# Side-chain swaps at a minibinder interface with a uL15/eL18 domain protein

The surface covered by this 83-residue helical minibinder spans two strands, a helix and neighbouring loops, with charged side chains surrounding a small hydrophobic patch. It belongs to a large ribosomal subunit protein uL15/eL18 domain-containing protein from the DPANN group.

Target sequence: MISKTKIKERARRKNNPKIVETVRAAHKNPKWANLARILSGSRKNYSSVNLNEIDKETREGDTVIIVGKVLGNGKISKRVRICAVGFSKEAKEKIKNVKGEAVSILEEININNKAEGVKIIK

Starting binder: HHEEEEEEEAFFEALESFPEPPRRMASFLRGGIRIRRRRMRERQAAGEDSAEVEAEFRAEVRELMREFLADFREELRRHLAAQ

Folding the sequences together gives this model.
Amino acid sequence: MISKTKIKERARRKNNPKIVETVRAAHKNPKWANLARILSGSRKNYSSVNLNEIDKETREGDTVIIVGKVLGNGKISKRVRICAVGFSKEAKEKIKNVKGEAVSILEEININNKAEGVKIIK
Amino acid sequence: HHEEEEEEEAFFEALESFPEPPRRMASFLRGGIRIRRRRMRERQAAGEDSAEVEAEFRAEVRELMREFLADFREELRRHLAAQ
Repeated sequence: MISKTKIKERARRKNNPKIVETVRAAHKNPKWANLARILSGSRKNYSSVNLNEIDKETREGDTVIIVGKVLGNGKISKRVRICAVGFSKEAKEKIKNVKGEAVSILEEININNKAEGVKIIK
Repeated sequence: HHEEEEEEEAFFEALESFPEPPRRMASFLRGGIRIRRRRMRERQAAGEDSAEVEAEFRAEVRELMREFLADFREELRRHLAAQ
């Protein structure tokens, strides 16, 4: 007989498989361990960040990490790789229009073993 | 990991000695290529037509390289004009 707690855990894992996989990948790599701690924390600490905020804090060619969702309000004028938990449809389009990249945090971890050149924006 | 990836990494690491912004643009290109190569491999593993996926990957990389070289040439032009 499966407990109510186990049913909740299974449903929660089913609903958020990308986050679980991202935390696991970050935890395996010492260079990403600090991000693993942040990602494994409460989701109430995840933030929503608009493009205009990202634009103010970045330079052409930067790679930035958003622990949360990127929203499409404002403008982005720079070619930036934005790594996040999620993106609104409008945000993805605006990023692509200026030749930037909207990617998952997991994708960046998988191709950047040394965690070089990344910064976290709150 | 094999010799090709080590040579690619050494190439991009050598570009890290450049001043900004070319250095950030080289890093952006390197990451962009790696992400697309990994996506290609994932699509192939999911059963998509390998030749079609490879052609799309090559086209995307070609565009990234064209944009990178244009930016690099523009930075060199600015440097020479500032003399």

All structures and outcomes here are model predictions, untested by experiment. Each design is compared with the parent sequence, the best binder so far, and its swaps are discarded unless it improves on that parent. Swaps always refer to the binder, and contact partners to the target. The binder's second helix supplies most of the starting interface, with support from the third.

## G31Q, R38E, L64Q and E67P

Binder Arg38 rests on target Asn110 and Ile111, and Glu67 pairs with Lys99, while Gly31 and Leu64 make only glancing contact. I'd call these swaps a predicted loser for binding. Gln31 reaches Ile111 and Gln64 reaches Lys99, but Glu38 disengages. Pro67 gives up a salt bridge and may distort the third helix.

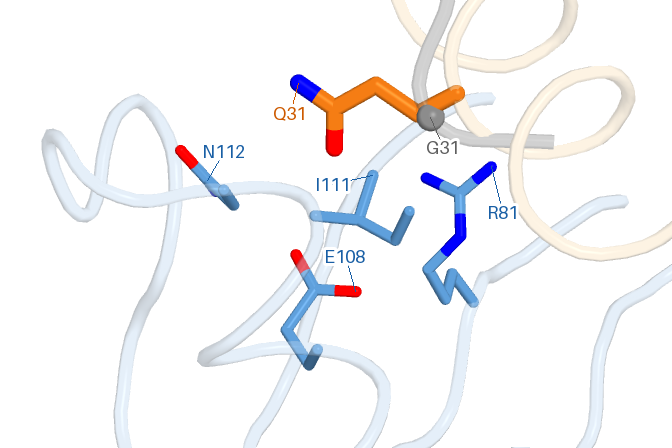
G31Q near target Arg81, Glu108, Ile111 and Asn112, with the old side chain gray, the new one orange and target residues blue. These views use one predicted model apiece and draw its polar contacts as dashes; the description keeps to bonds found in a majority of the models.

## R24M, M25D, R38A and E67D

Binder Arg24 bonds to target Asp62 and the target's Glu60 backbone, Met25 grazes Arg79, Arg38 covers Asn110 and Ile111, and Glu67 pairs with Lys99. With these swaps, the target is expected to find the binder a much looser partner. Asp67 keeps the salt bridge, so the weakened contacts at positions 24 and 38 are likelier causes.

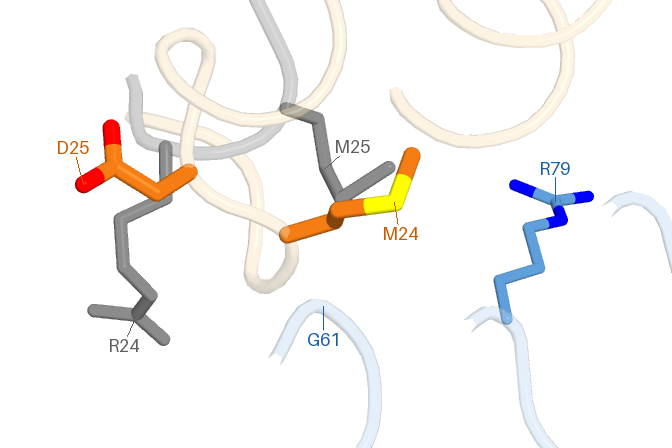
R24M and M25D near target Gly61 and Arg79, with the old binder overlaid on the new pose.

## G31Y, R36H, R38Y and D71S

Binder Gly31 skims target Arg81 and Ile111, Arg38 lies against the target helix, and Arg36 and Asp71 pair with Glu101 and Arg79, respectively. Computed against the parent sequence, the outcome is positive for binding, and all four swaps are carried forward.

Tyr31 lies against Arg81, Ile111 and Asn112 and hydrogen-bonds to Asn112 and Glu116. Tyr38 adds packing against Glu107 and a bond to Asn110, while His36 and Ser71 replace salt bridges with hydrogen bonds. The rings plausibly help by burying surface while satisfying polar neighbours, although no swap is isolated.

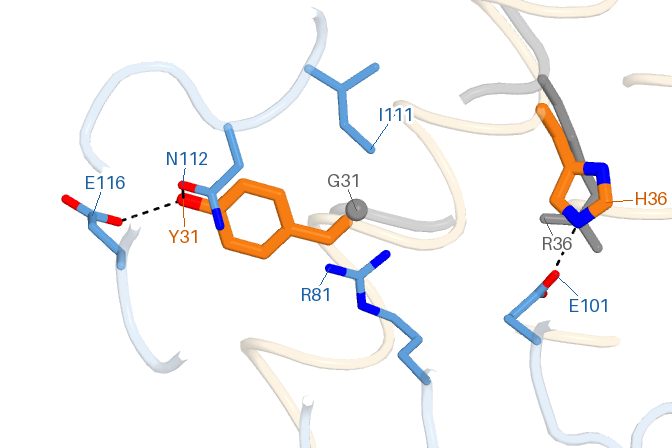
G31Y and R36H with target Arg81, Glu101, Ile111, Asn112 and Glu116.

## R24A, Y31S, I35N and Y38N

Binder Arg24 holds the target's Arg59–Asp62 loop, while Tyr31, Ile35 and Tyr38 surround target Ile111. Set against the parent sequence, this design's predicted binding is far inferior. No reliable binding mode emerges, probably because the smaller or more polar replacements remove much of the packing.

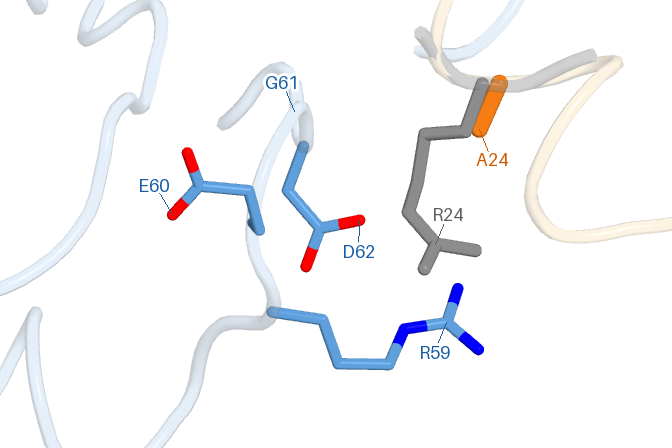
R24A overlaid on the parent pose, beside target residues Arg59 to Asp62.

## F28K, R30L, E60A and E67R

Binder Phe28 nestles among target Gly61, Arg79, Val80, Arg81 and Gly100. Binder Arg30 grazes Glu116, binder Glu60 pairs with Lys96, and Glu67 touches Arg79 and Lys99. Predicted affinity decreases sharply. The binder shifts, Lys28 sits near Arg79, and the other new residues lack stable contacts. Replacing a ring with a positive charge among arginines probably contributes.

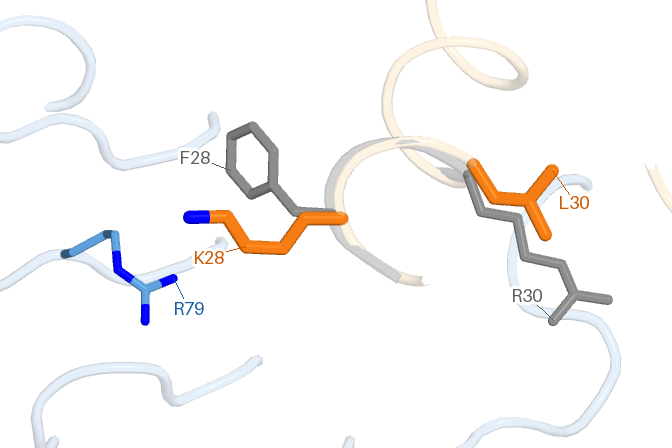
F28K and R30L with target Arg79, the old binder overlaid on the new pose.

## E7R, I35L, Y38R and E67D

Binder Glu7 has no stable partner, Ile35 covers target Val103, Glu107 and Ile111, Tyr38 bonds to Asn110, and Glu67 touches Arg79 and Lys99. In silico, affinity is roughly on par with the parent sequence. Leu35 additionally reaches Glu101, whereas Arg38 loses the hydrogen bond and the Glu107 contact, so gains and losses may cancel.

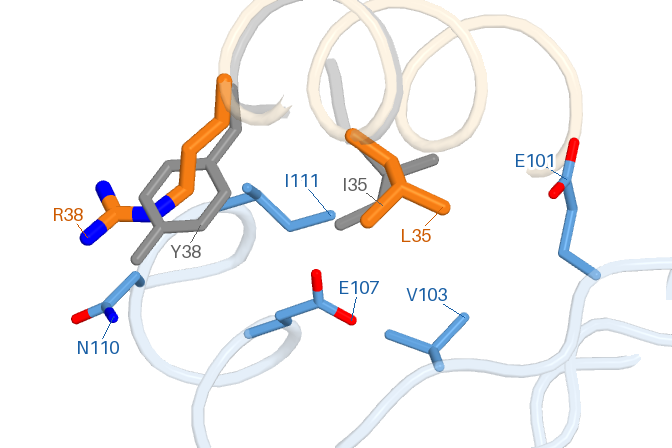
I35L and Y38R with target Glu101, Val103, Glu107, Asn110 and Ile111.

## F28G, I35V, R39A and S71A

Binder Phe28 and Ile35 cover the target strands, Arg39 bonds to Glu107 and the Ala102 backbone, and Ser71 bonds to Arg79. I'd call this design a heavy loser in predicted binding. Its placement is uncertain, plausibly because four contacting side chains shrink or vanish together.

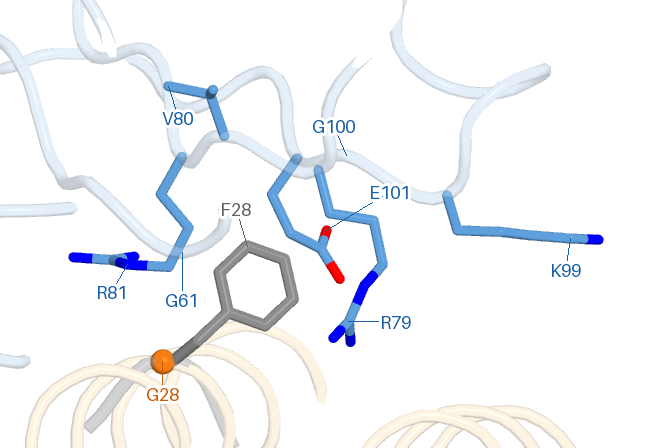
F28G overlaid on the parent pose, near target Gly61, Arg79 to Arg81, and Lys99 to Glu101.

## Y31F, R34K, E60D and E63Q

Binder Tyr31 bonds to target Asn112 and Glu116, and Arg34 to the Ile111 backbone. Binder Glu60 and Glu63 pair with Lys96 and Lys99. Given these swaps, the target is predicted to find an essentially unchanged partner. All those bonds disappear, but Phe31 and Lys34 retain packing, and binder Arg30 gains a salt bridge to Glu116. The ring at position 31 may matter more than its hydroxyl.

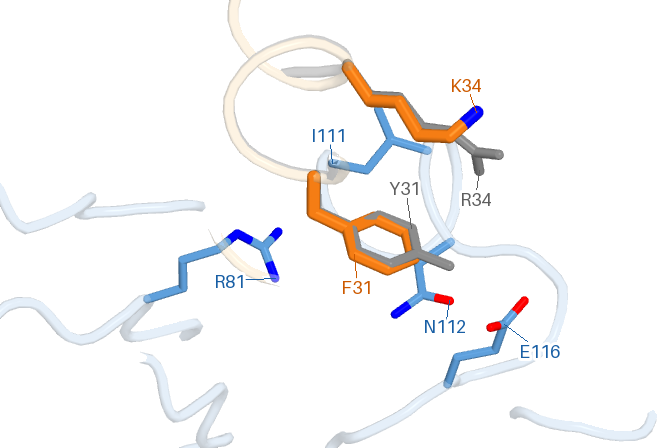
Y31F and R34K with target Arg81, Ile111, Asn112 and Glu116.

## Y31F, E63D, L64F and S71G

Binder Tyr31 touches target Ile111 and its neighbours, Glu63 pairs with Lys99, Leu64 grazes Glu101, and Ser71 bonds to Arg79. The computed outcome is negative for binding. Phe64 meets Glu101, but Phe31 misses Ile111 and the third helix loses its bonds to Arg79, Lys96 and Lys99. Since the preceding design tolerates Y31F, the third-helix swaps are the likelier cause.

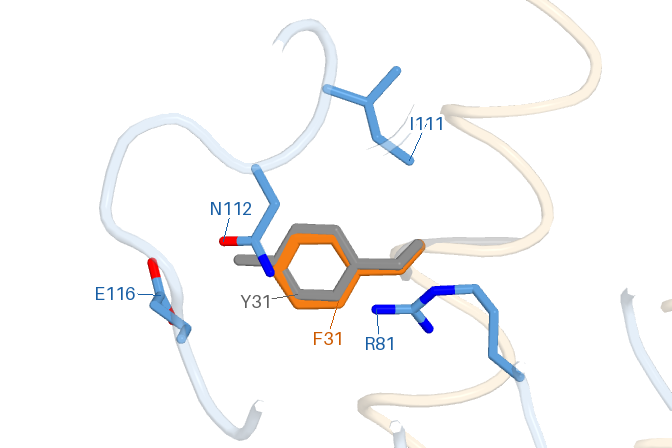
Y31F with target Arg81, Ile111, Asn112 and Glu116.

## R24Q, F28R, Y31R and E60I

Binder Arg24 holds the target's Arg59–Asp62 loop, Phe28 and Tyr31 flank Arg81, and binder Glu60 pairs with Lys96. Against the parent sequence, modelled binding is far inferior. Arg28 and Arg31 approach target Arg79 and Arg81, respectively, suggesting charge repulsion, while Gln24 and Ile60 make little or no contact.

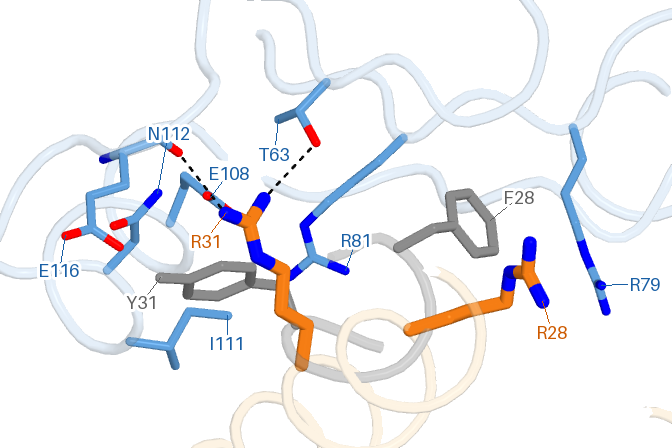
Y31R and F28R amid target residues including Arg79, Arg81 and Glu116.

## R24E, F28W, R34Y and Y38R

Binder Arg24 pairs with target Asp62, Phe28 sits against Val80 and its neighbours, and Arg34 and Tyr38 touch Ile111. Predicted affinity falls steeply, and no dependable pose remains. Glu24 may repel Asp62, and tryptophan may be too bulky at position 28.

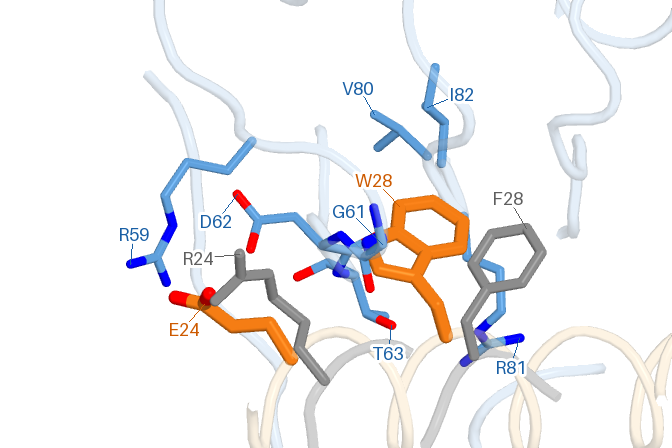
F28W and R24E overlaid on the parent pose, near target residues including Arg59, Asp62, Val80 and Arg81.

## R24E, Y31F, I35K and R39A

Binder Arg24 and Arg39 pair with target Asp62 and Glu107, while Tyr31 and Ile35 share Ile111. If these swaps are introduced, the target is expected to find a far looser partner. The complex is poorly defined, perhaps because two salt bridges are removed and Lys35 brings charge to the hydrophobic patch.

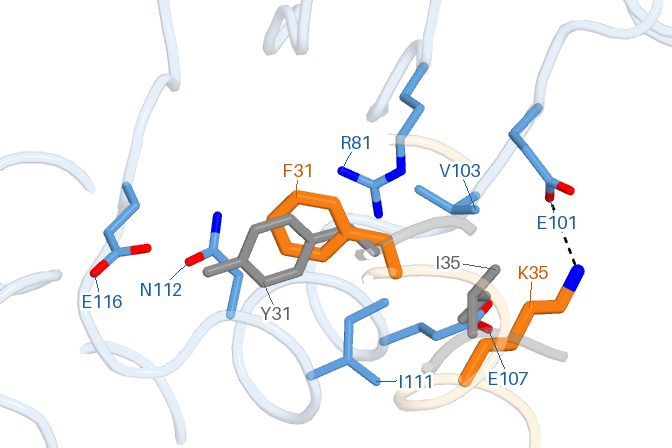
Y31F and I35K with target residues including Arg81, Val103, Glu107 and Ile111.

## P22I, G32S, I35L and E67D

Binder Pro22 has no stable partner, Gly32 grazes target Arg81, Ile35 covers the hydrophobic patch, and Glu67 touches Arg79 and Lys99. Computed against the parent sequence, the outcome is positive for binding, and this design becomes the parent.

Ser32 hydrogen-bonds to Glu101, Leu35 extends its packing to that residue, and Asp67 forms a salt bridge with Lys99. Ile22 stays uninvolved. I35L and E67D also appear in an earlier neutral design, so either the swaps at 22 and 32 make the difference or the earlier companions mask a benefit.

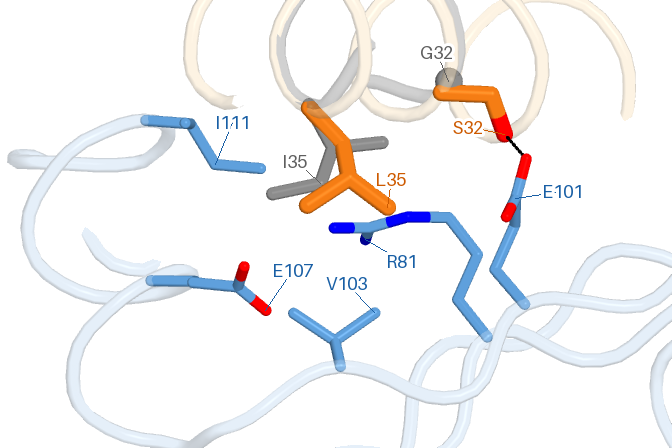
I35L and G32S with target Arg81, Glu101, Val103, Glu107 and Ile111.

## R24F, Y31L, L35Y and E63N

Binder Arg24 bonds to the target's Glu60 backbone, Tyr31 and Leu35 share Ile111, and Glu63 grazes Lys99. Set against the new parent, predicted binding is far inferior. No convincing pose emerges. Phe24 cannot supply the side-chain hydrogen bond, and Tyr35 may overfill its site.

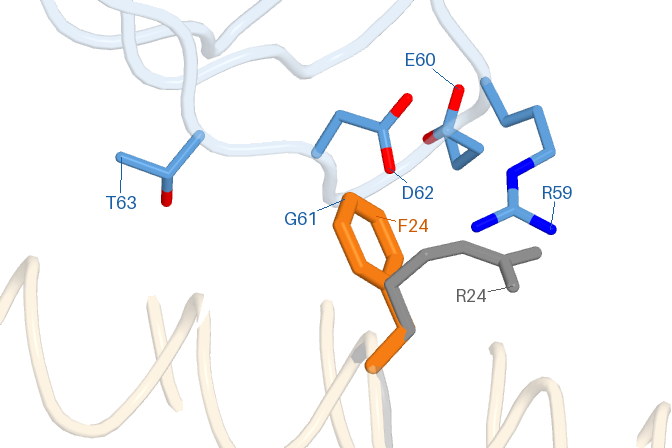
R24F overlaid on the parent pose, beside target Arg59 to Thr63.

## R24F, S32R, R39L and D67I

Binder Arg24, Ser32, Arg39 and Asp67 make polar contacts with target Glu60, Glu101, Glu107 and Lys99, respectively. Modelled affinity decreases greatly. The binder cannot be placed reliably, probably because three charged contacts give way to hydrophobic side chains, and Arg32 may also crowd the interface.

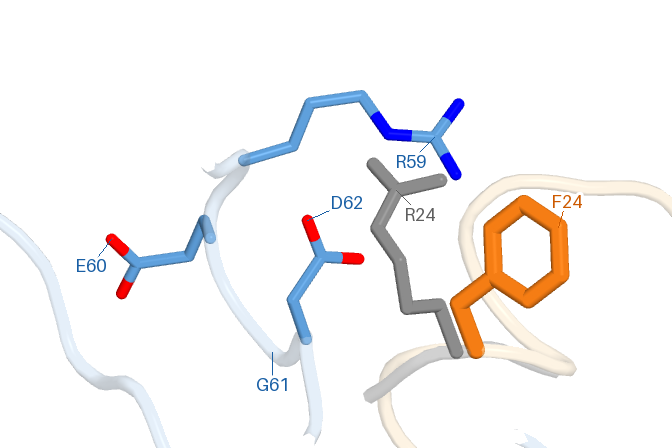
R24F overlaid on the parent pose, beside target Arg59 to Asp62.

## F28I, R34I, L35T and R39Q

Binder Phe28 and Leu35 cover the target strands, while Arg34 and Arg39 bond to the backbone at Ile111 and Ala102. In silico, affinity declines steeply relative to the parent sequence, leaving no trustworthy pose. Three β-branched replacements could weaken both the packing and the second helix itself.

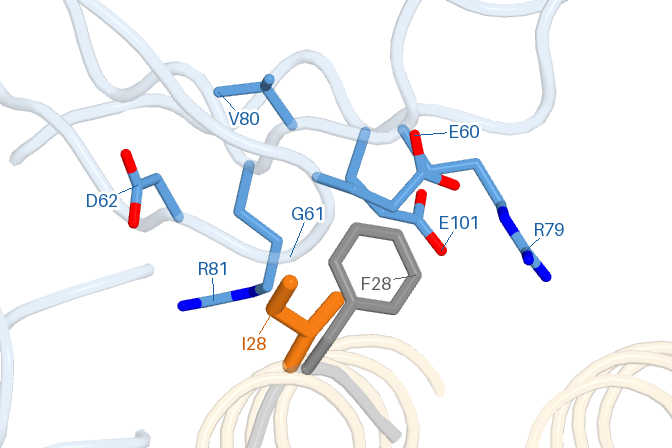
F28I overlaid on the parent pose, near target residues including Gly61, Arg79, Val80 and Arg81.

## E20A, R39H, E63V and F68K

Binder Glu20 pairs with target Arg59 and Arg39 with Glu107, while Glu63 and Phe68 brush Lys99 and Arg79. I'd call this design a major loser for predicted binding. Both salt bridges vanish, although His39 hydrogen-bonds to Glu107, and several contacts with Glu101 lapse. Lys68 may add repulsion from Arg79.

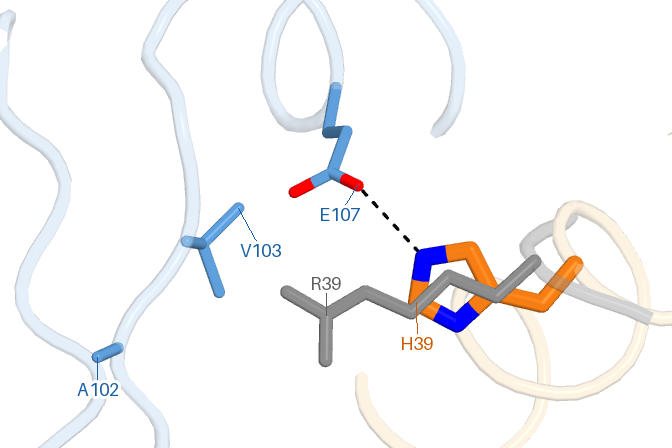
R39H with target Ala102, Val103 and Glu107.

## Y31I, H36Q, Y38H and R39Y

Binder Tyr31, His36, Tyr38 and Arg39 bond to target Asn112, Glu101, Asn110 and Glu107, respectively. With these swaps, the target is predicted to find a much looser partner. The pose is too uncertain to assign blame, though losing both the ring at 31 and the charge at 39 is a plausible cause.

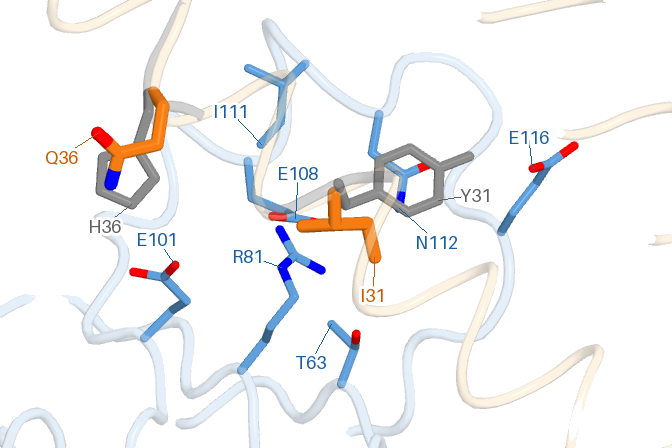
Y31I and H36Q overlaid on the parent pose, near target residues including Arg81, Glu101, Ile111 and Asn112.

## E6A, Y31G, Y38F and A51G

Binder Glu6 and Ala51 lack stable partners, whereas Tyr31 and Tyr38 flank target Ile111 and bond to nearby polar residues. The computed outcome is negative for binding. Gly31 makes only glancing contact, and Phe38 keeps its packing but loses the Asn110 bond. This supports a role for the tyrosines without separating their contributions.

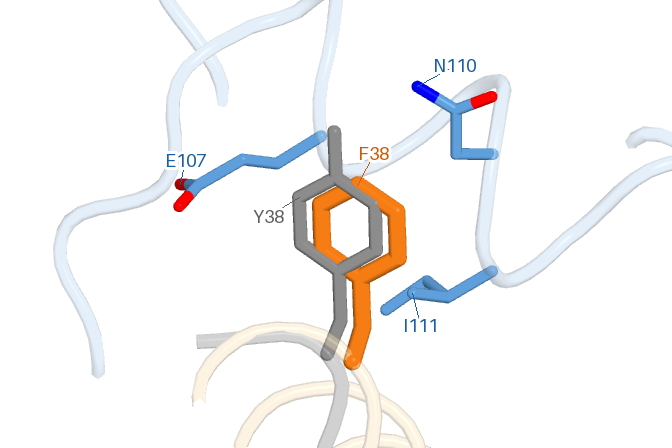
Y38F with target Glu107, Asn110 and Ile111.

## What the target wants from a binder

The best design overall combines G31Y, R36H, R38Y and D71S with P22I, G32S, I35L and E67D. It is predicted to bind better than the starting sequence, through a confidently modelled interface.

Final binder: HHEEEEEEEAFFEALESFPEPIRRMASFLRYSIRLHRYRMRERQAAGEDSAEVEAEFRAEVRELMRDFLASFREELRRHLAAQ

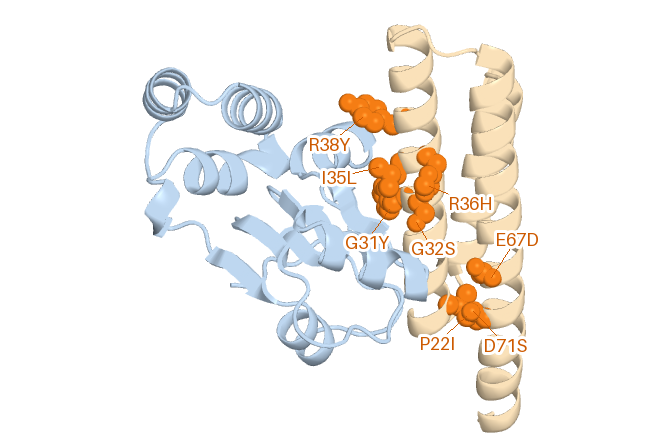
The final complex, with the target pale blue, the binder pale orange and side chains that differ from the start as orange spheres.

The predictions favor an interface carried by the binder's second helix. Phe28 lies against the target's Arg79–Arg81 segment, and leucine or isoleucine at 35 covers target Val103 and Ile111. An aromatic ring at 31 and preferably tyrosine at 38 extend this packing. Around them, binder Arg24 and Arg39 bond to target backbone near acidic residues, while Ser32 and His36 engage target Glu101. On the third helix, Asp67 and Ser71 offer polar partners to target Lys99 and Arg79.

The predictions disfavor designs that place positive charge at 28, 31 or 68, near the target's arginines, or that put polar or bulky residues at 35. Every design replacing Arg24, Phe28 or Arg39 has much weaker predicted binding. Because swaps always arrive in groups, these preferences remain inferences, but those three residues are the first to preserve.